# Fitting an antibody to an arginine-rich surface

The surface covered by this antibody is a patch of loops and adjoining helix residues, rich in arginine and interspersed with glycines and acidic side chains. It belongs to a dinitrogenase iron-molybdenum cofactor biosynthesis domain-containing protein from Pseudomonadota.

Target sequence: MKIAIAVTSSEEDAHVDRRGARAPYYLILTTDSGLSKILSNPVSQDERRVGPQAAAFLVSEGVDEVVAGDFGPKFRAELENNKITCTEMTGTASQVIDKLMS

Starting antibody Fv: VH: DVQLKQSGSSLVQPSQSLSVTCTVSGFSLTDYNVHWVRQSPGKGLEWLGVINDDGSATYNAAFISRLSITKDNSKSQVFFKMNSLQARDTAIYYCARDLDDDDIPSGMDYWGQGTSVTVSS VL: DIQVTQTPSSLSASLGGKVTITCKTSQDIRESLAWYQHKPGKGPRLLIHYASELQPGIPSRFSGSGSGRDYSFSISNLEPEDIATYYCLQVYGDYTFGGGTKLEIK

Predicted starting complex, target first:
């Protein structure tokens, strides 16, 4: 199972970004192995259609779930149309990973 | 260049309708929402409504019974119509582009020049 | 309906000084707040969105902060061009302007 966590930076233990589609980075957690990697969000600075485009990017990465502080309506709809779970959480990435892995 | 150009000033008699056309350039109406805001004497800015990229519209509850916002994507035009104007509706009316779409609403970045509307007594 | 209370309604300040304007909301709006400058004869100018993010080309002497229900906007090193009326706009779910703050420079 792959989980994308929207994060505010590429630093160790960054905070979960409130912006699900415009977060500068996604931390990709593979729950079976516990391995994680960080990806730059290619659409975070686009002027328009960020929700659908971010969803398309996450679909292409094989993501099953997205964790963020909030989800815009078109971002949420596109994720749900692709059977990707939208989960609202706050805190640091390590706090969120601990909850998701327990 | 992003621009929003509005139809000119209007003198309207009480209980008549106001129509304002906002012609946009530098962006597509299929990608951005467009808002309507007014500034009345003695009051500040007041949000009236928005037409979304998908063609749906949302209105301020105080105006919903007499306000209609529509658009023609191929002509890059947004149409604002308000019925039953009274003296208190004398204001400058603006159209404005939404800053972001569909992630987190962030306000309006580009504004039209305004249309001065006077409701005569 | 989200209510927005902007204070003060007017300010008078000296050149080179600092002013602070406050917006309080009736519920948590999750930093979904913008600040505008409005001068007579011109359309409103967006200064700050998302509570604290400066628009491109806006001088850094303008700043915004806050969270939840309490938001602040400040202008430091006041200049004559800053004479204007300032508004906050909450954009959480719907759209509500504050009552405005008229700034004068003495």
């Amino acid at each position: 199972m792959k989980i994308a966590i929207a994060v505010t930076s590429s630093e160790e233990d960054a905070h979960v970004d409130r912006r699900g589609a415009r977060a500068p980075y996604y931390l990709i957690l593979t729950t079976d192995s516990g391995l994680s990697k960080i990806l730059s969000n290619p659409v975070s600075q686009d002027e328009r259609r960020v929700g659908p485009q971010a969803a398309a990017f996450l679909v292409s990465e094989g993501v099953d779930e997205v964790v963020a502080g909030d989800f815009g309506p078109k971002f949420r709809a596109e994720l749900e149309n692709n059977k990707i779970t939208c989960t609202e959480m706050t805190g640091t990435a390590s706090q969120v990973i601990d909850k998701l892995m327990s | 260049d992003v621009q929003l150009k509005q139809s000119g000033s209007s003198l309207v008699q009480p209980s008549q309708s106001l129509s304002v056309t906002c012609t946009v350039s530098g962006f597509s109406l299929t990608d951005y929402n467009v808002h309507w805001v007014r500034q009345s004497p003695g009051k500040g800015l007041e949000w009236l409504g928005v037409i979304n990229d998908d063609g749906s519209a949302t209105y301020n509850a105080a105006f919903i019974s007499r306000l209609s916002i529509t658009k023609d994507n191929s002509k890059s035009q947004v149409f604002f119509k308000m019925n039953s104007l009274q003296a208190r509706d004398t204001a400058i009316y603006y159209c404005a582009r939404d800053l972001d779409d569909d992630d987190i609403p962030s306000g309006m970045d580009y504004w039209g020049q305004g249309t001065s509307v006077t409701v005569s007594s | 309906d989200i209510q927005v209370t902007q204070t003060p309604s007017s300010l008078s300040a000296s050149l080179g000084g600092k002013v602070t304007i406050t917006c309080k909301t009736s519920q948590d709006i999750r930093e979904s707040l913008a600040w505008y400058q409005h001068k007579p004869g011109k359309g409103p100018r967006l200064l700050i969105h998302y509570a604290s993010e400066l628009q491109p080309g806006i001088p850094s002497r303008f700043s915004g902060s806050g969270s939840g229900r309490d938001y602040s906007f400040s202008i430091s090193n006041l200049e004559p061009e800053d004479i204007a009326t300032y508004y906050c706009l909450q954009v959480y779910g719907d759209y509500t302007f504050g009552g405005g703050t008229k700034l004068e420079i003495k």

Every structure and every effect on binding reported here is a computational prediction, not an experimental measurement. Antibody residues are marked heavy or light and numbered sequentially along each chain. Each design modifies the incumbent, the best design so far, and is compared with it.

## 1. Heavy D100G and D103N

Problem: In CDR-H3, heavy D100 forms a salt bridge with target R22, while heavy D103 rests against that arginine and hydrogen-bonds to its backbone. What follows from heavy D100G with D103N?

Solution: The design ranks worse, and no reliable binding arrangement emerges. Removing two negative charges beside an arginine may be responsible, though the replacements cannot be judged separately.

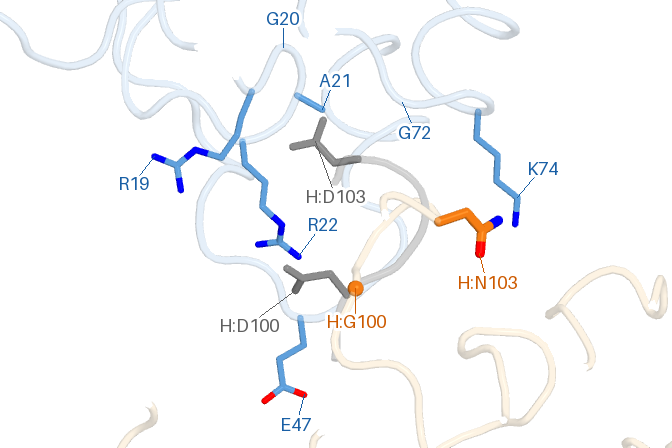
Heavy D100G and D103N are overlaid on the earlier pose near target R22, with old side chains gray, new ones orange and target residues blue. Dashes in these pictures mark polar contacts in a single prediction; the text follows the consensus of the predictions, so the two can differ.

## 2. Heavy D102S

Problem: Heavy D102 lies against target K74. Does heavy D102S make a difference?

Solution: It is predicted to be neutral, so the starting design stays. The serine only grazes target R22, while light Y92 gains contact with target R18, perhaps offsetting the loss.

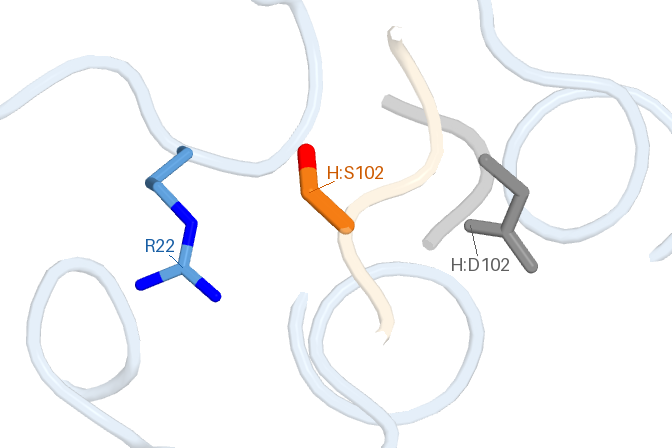
Heavy D102S is shown with target R22.

## 3. Heavy Y32E and light R30Q

Problem: Heavy Y32 leans on target R48; light R30 touches target R18 and hydrogen-bonds to the backbone of target G69. How do heavy Y32E and light R30Q fare?

Solution: The pair ranks better and becomes the incumbent. The glutamate forms a salt bridge with target R48, although heavy R97 now sits near that like charge. The glutamine keeps only the contact with target R18. Added attraction, reduced arginine repulsion or both could explain the gain.

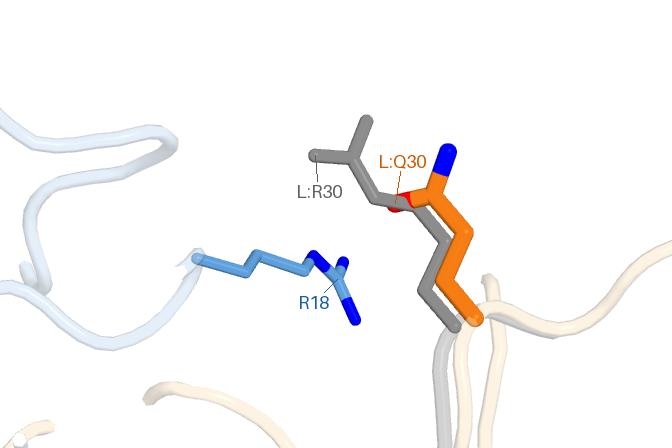
Light R30Q is shown with target R18.

## 4. Heavy R97N and D102W

Problem: Heavy R97 is close to target R48, and heavy D102 now touches target G51 and G72 and hydrogen-bonds to the backbone of target F75. What do heavy R97N and D102W do?

Solution: They are computed to be strongly unfavorable, leaving no dependable model of the complex. Tryptophan may be too bulky so near the target backbone, but losing the arginine could also disturb CDR-H3.

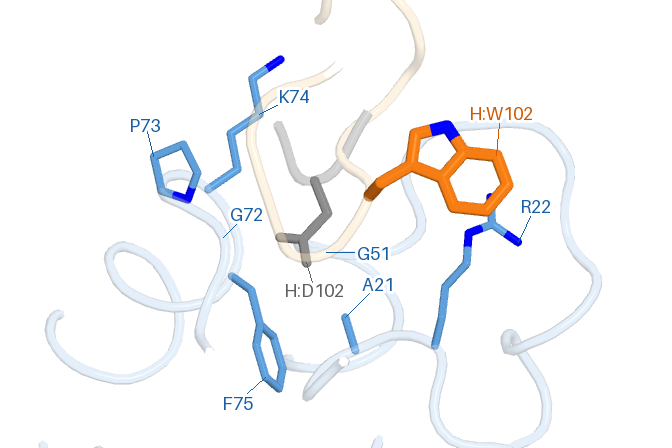
Heavy D102W appears among target G51, G72, K74 and F75.

## 5. Heavy E32Y and D53Y

Problem: Heavy E32 and D53 form salt bridges with target R48 and K74, respectively. What happens with the reversion heavy E32Y plus heavy D53Y?

Solution: The calculation favors the pair, and both carry forward. Heavy Y53 lies against target P73 and K74, while heavy Y32 only brushes target E47 and R48. Target R48 also pairs with heavy D31 and is no longer near heavy R97. Aromatic packing and this rearrangement plausibly outweigh the lost bridges.

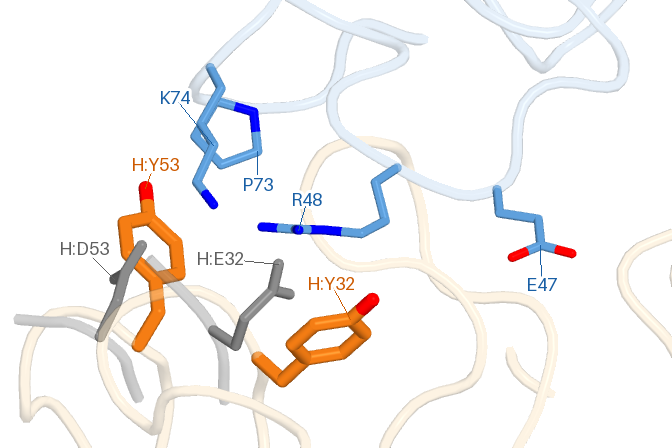
Heavy E32Y and D53Y appear with target E47, R48, P73 and K74.

## 6. Light E31R

Problem: Light E31, initially paired with target R18, has no steady target contact in the incumbent. What does the charge reversal light E31R bring?

Solution: It is predicted to be beneficial and is kept. The arginine scarcely reaches target T8; light Y50 gains contact with target R18, and heavy D102 loses contact with target K74. These shifts offer no clear explanation.

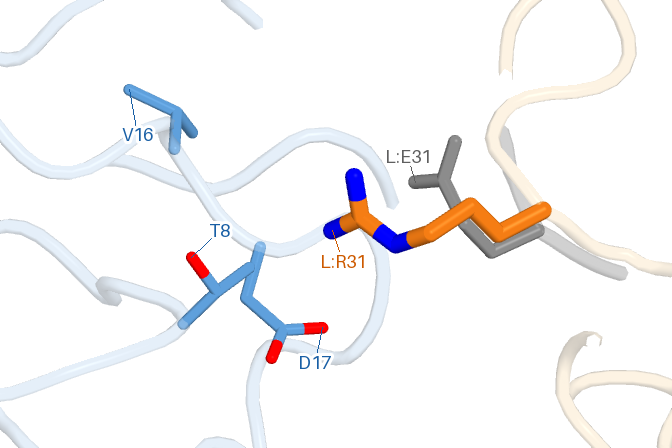
Light E31R is shown with target T8, V16 and D17.

## 7. Heavy A57T and light V91T

Problem: Heavy A57 makes no consistent target contact, and light V91 just skims target R18. Do heavy A57T and light V91T matter?

Solution: This design ranks better and takes over. Heavy T57 still lacks a steady contact, but the backbones of light T91 and Y92 hydrogen-bond to target R18, and heavy D101 gains a salt bridge with target R48. The benefit may therefore come through loop positioning.

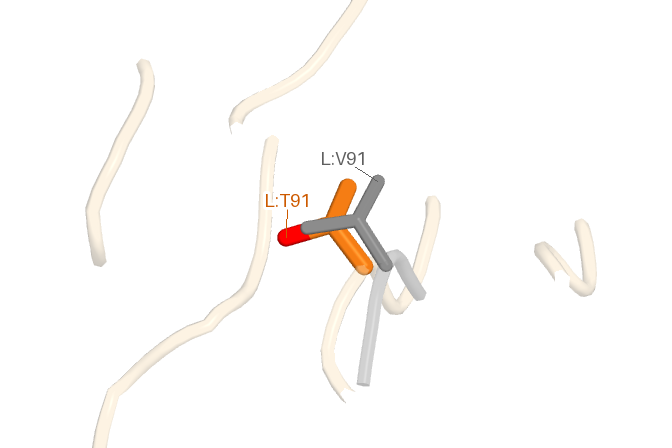
Light V91T is shown with no target residue close enough to draw.

## 8. Heavy I104G

Problem: Heavy I104 nestles against target R18, R19, D70 and F71. How does heavy I104G fare?

Solution: It is predicted to be strongly deleterious, and the antibody cannot be placed reliably. The isoleucine probably fills space between two target loops, which glycine would leave empty.

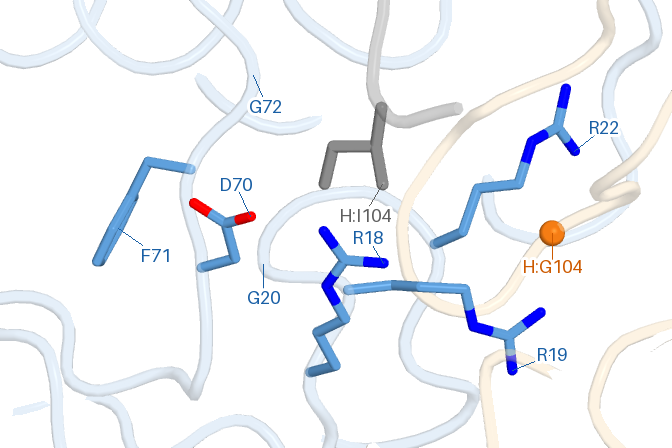
Heavy I104G is overlaid on the earlier pose near target R18, R19, D70 and F71.

## 9. Heavy D102E and light Y50R

Problem: Heavy D102 hydrogen-bonds to the backbone of target G51. Light Y50 covers target D17, R18 and R19, hydrogen-bonding to D17 and the R18 backbone. What comes of heavy D102E with light Y50R?

Solution: The design ranks far worse and yields no trustworthy pose. Arginine may be repelled by the target's arginines, and the longer glutamate may fit poorly against the backbone. Either could dominate.

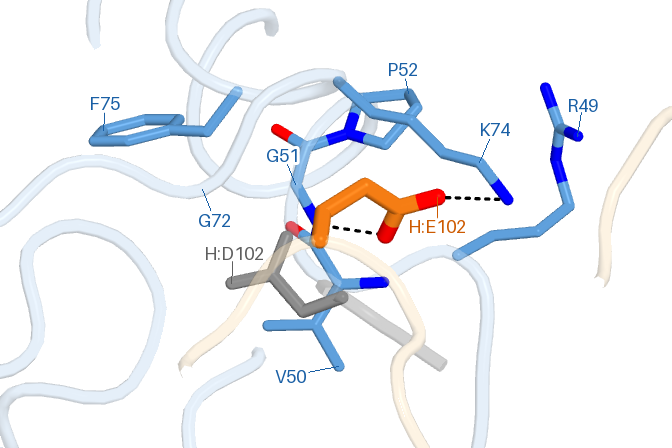
Heavy D102E appears with target R49, V50, G51 and K74.

## 10. Light Q30S

Problem: Light Q30 rests on target R18. What is the effect of light Q30S?

Solution: It is disfavored by the calculation. Serine still touches target R18, so the contacts do not explain the loss, though a shorter side chain may cover less surface.

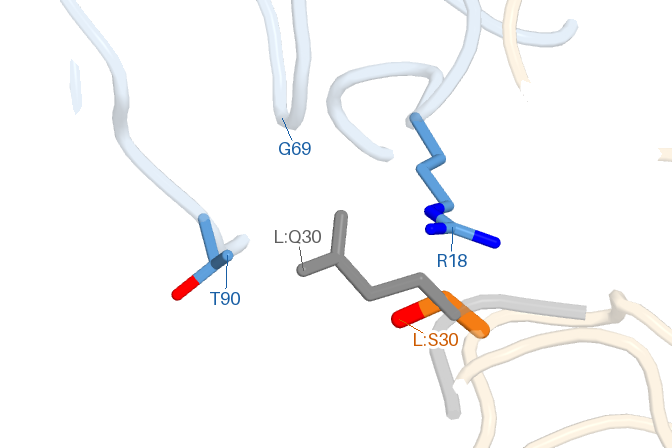
Light Q30S is shown with target R18, G69 and T90.

## 11. Heavy I104F

Problem: Heavy I104 contacts target R18, R19, D70 and F71. How does the site respond to heavy I104F?

Solution: The replacement is computed to be unfavorable. Phenylalanine keeps those partners except target F71, and heavy D102 gains contacts nearby. A flat ring seemingly fits less well than branched isoleucine.

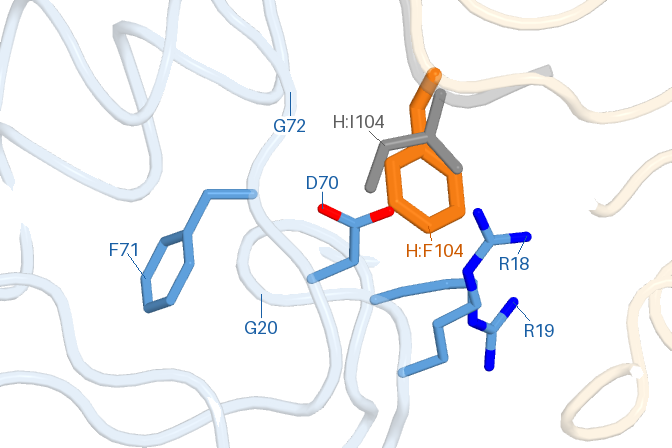
Heavy I104F appears among target R18, R19, D70 and F71.

## 12. Heavy D100Y

Problem: Heavy D100 forms a salt bridge with target R22. What does heavy D100Y do?

Solution: It is predicted to be beneficial and joins the incumbent. Tyrosine lies against target R22, heavy D103 gains packing there, and heavy D102 engages target V50. An aromatic ring can suit arginine's broad, flat surface, which may more than repay the lost charge.

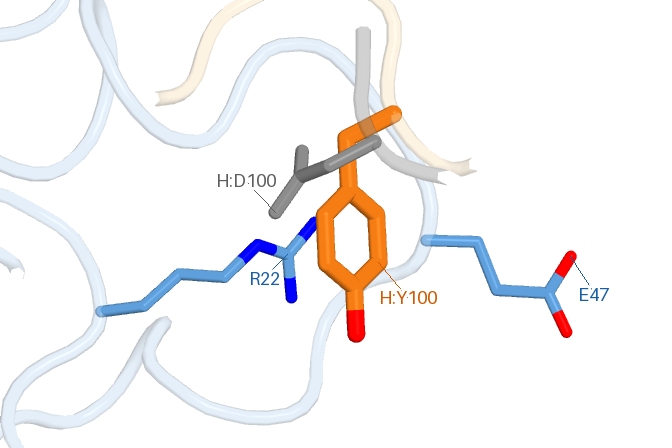
Heavy D100Y is shown with target R22 and E47.

## 13. Heavy Y53N and light S32R

Problem: Heavy Y53 leans on target K74, and light S32 hydrogen-bonds to target R18. What follows from heavy Y53N with light S32R?

Solution: The pair ranks worse, and the antibody sits differently. Light R32 forms a salt bridge with target D70 and a hydrogen bond to the target F71 backbone, while heavy N53 merely grazes target R49. The new bonds apparently fail to compensate for the lost contacts.

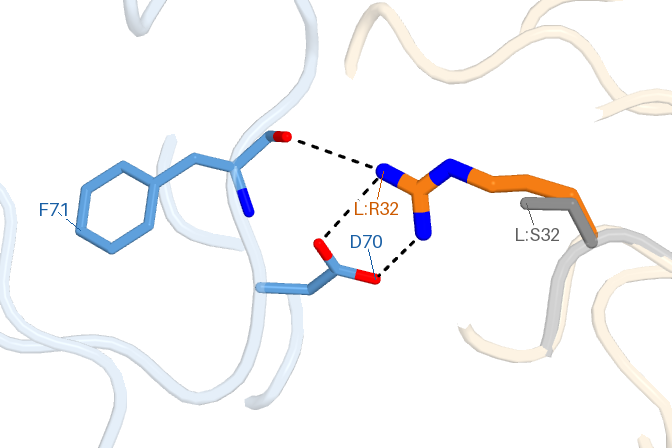
Light S32R is shown with target D70 and F71.

## 14. Heavy I104G and light S32D

Problem: Heavy I104 touches target R18, R19 and D70, and light S32 hydrogen-bonds to target R18. How does heavy I104G behave alongside light S32D?

Solution: The combination is strongly disfavored by the calculation, with no credible pose. The glycine alone is similarly costly in design 8, so this says little about the aspartate except that it provides no rescue.

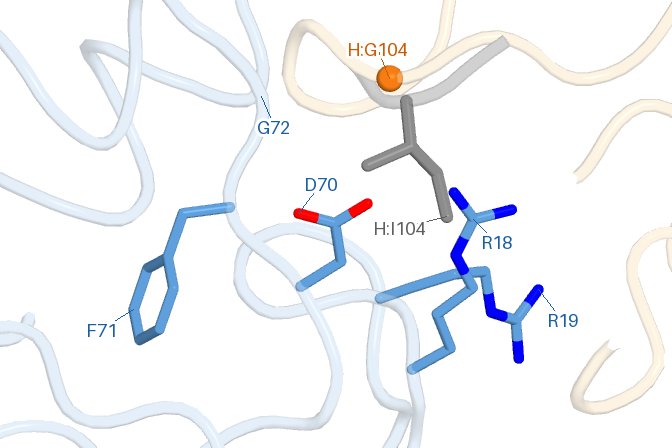
Heavy I104G is overlaid on the earlier pose beside target R18, R19 and D70.

## 15. Heavy Y100H

Problem: Heavy Y100 lies against target R22. What changes with heavy Y100H?

Solution: It is predicted to be neutral, and tyrosine stays. Histidine keeps the packing and adds a hydrogen bond to target R22, suggesting that either ring serves.

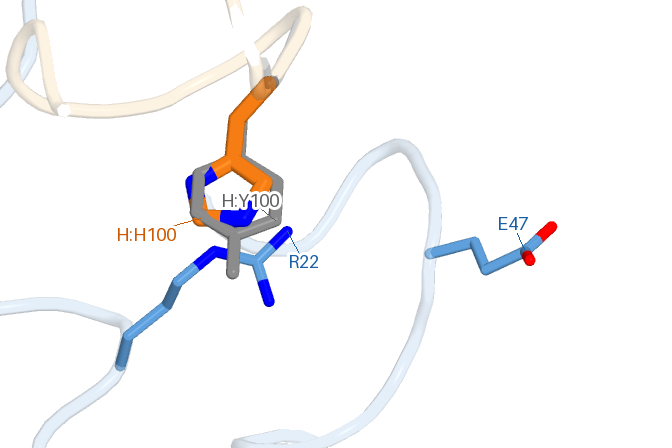
Heavy Y100H is shown with target R22 and E47.

## 16. Heavy D102R and I104L

Problem: Heavy D102 hydrogen-bonds to the backbone of target R49, V50 and G51 and also touches target P52 and K74. Heavy I104 contacts target R18, R19 and D70. How do heavy D102R and I104L fare?

Solution: They are computed to be unfavorable. Arginine retains only target K74, leucine trades target R18 for target F71 and G72, and heavy Y53 loses its packing. The missing backbone bonds are a plausible cause, but neither replacement is isolated.

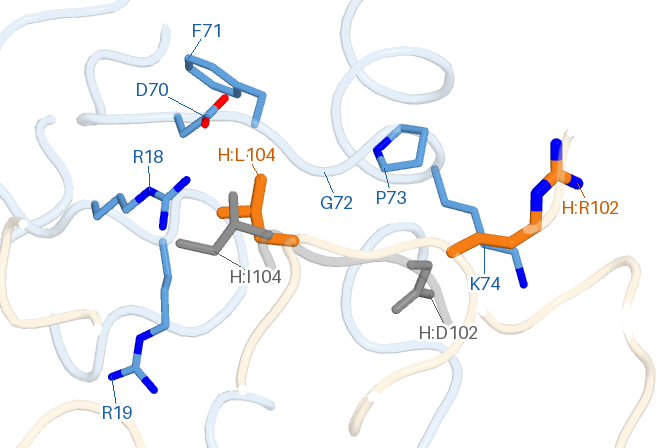
Heavy D102R and I104L appear with target R18, R19, D70 and K74.

## What this target wants from a binder

Design 12 is the best overall and ranks far better than the start, with a confidently predicted interface. It carries heavy D53Y, A57T and D100Y and light R30Q, E31R and V91T.

Final sequence: VH: DVQLKQSGSSLVQPSQSLSVTCTVSGFSLTDYNVHWVRQSPGKGLEWLGVINYDGSTTYNAAFISRLSITKDNSKSQVFFKMNSLQARDTAIYYCARDLYDDDIPSGMDYWGQGTSVTVSS VL: DIQVTQTPSSLSASLGGKVTITCKTSQDIQRSLAWYQHKPGKGPRLLIHYASELQPGIPSRFSGSGSGRDYSFSISNLEPEDIATYYCLQTYGDYTFGGGTKLEIK

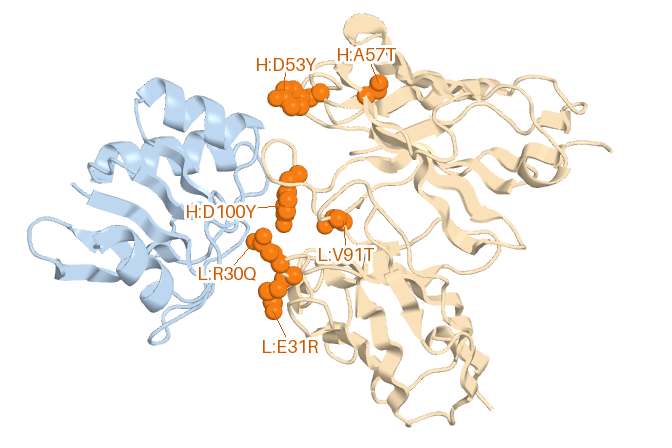
The final complex shows the target in pale blue and the binder in pale orange, with side chains that differ from the start as orange spheres.

The predictions favor an acidic CDR-H3 with a well-fitted hydrophobic anchor. Heavy D101, joined by heavy D31 from CDR-H1, pairs with target R48, and heavy D103 pairs with target R22. Heavy 104 prefers isoleucine to phenylalanine and especially to glycine. Heavy 102 appears to suit a short polar side chain: aspartate bonds to the target backbone, serine is neutral in the starting design, and larger residues occur only in disfavored pairs.

The predictions also favor rings against the target's positive side chains: tyrosine or histidine at heavy 100 for target R22 and, on evidence from paired replacements, tyrosines at heavy 53 for target K74 and light 50 for target R18 and R19. Light Q30, S32 and Y92 surround target R18, and light E53 pairs with target R19.

The calculations argue against shortening light Q30 to serine and, less certainly, against arginine at light 32 or 50 or removing the acids at heavy 100 and 103 together. Charge alone is an incomplete guide, since arginine is favored at light 31, on the edge of the interface.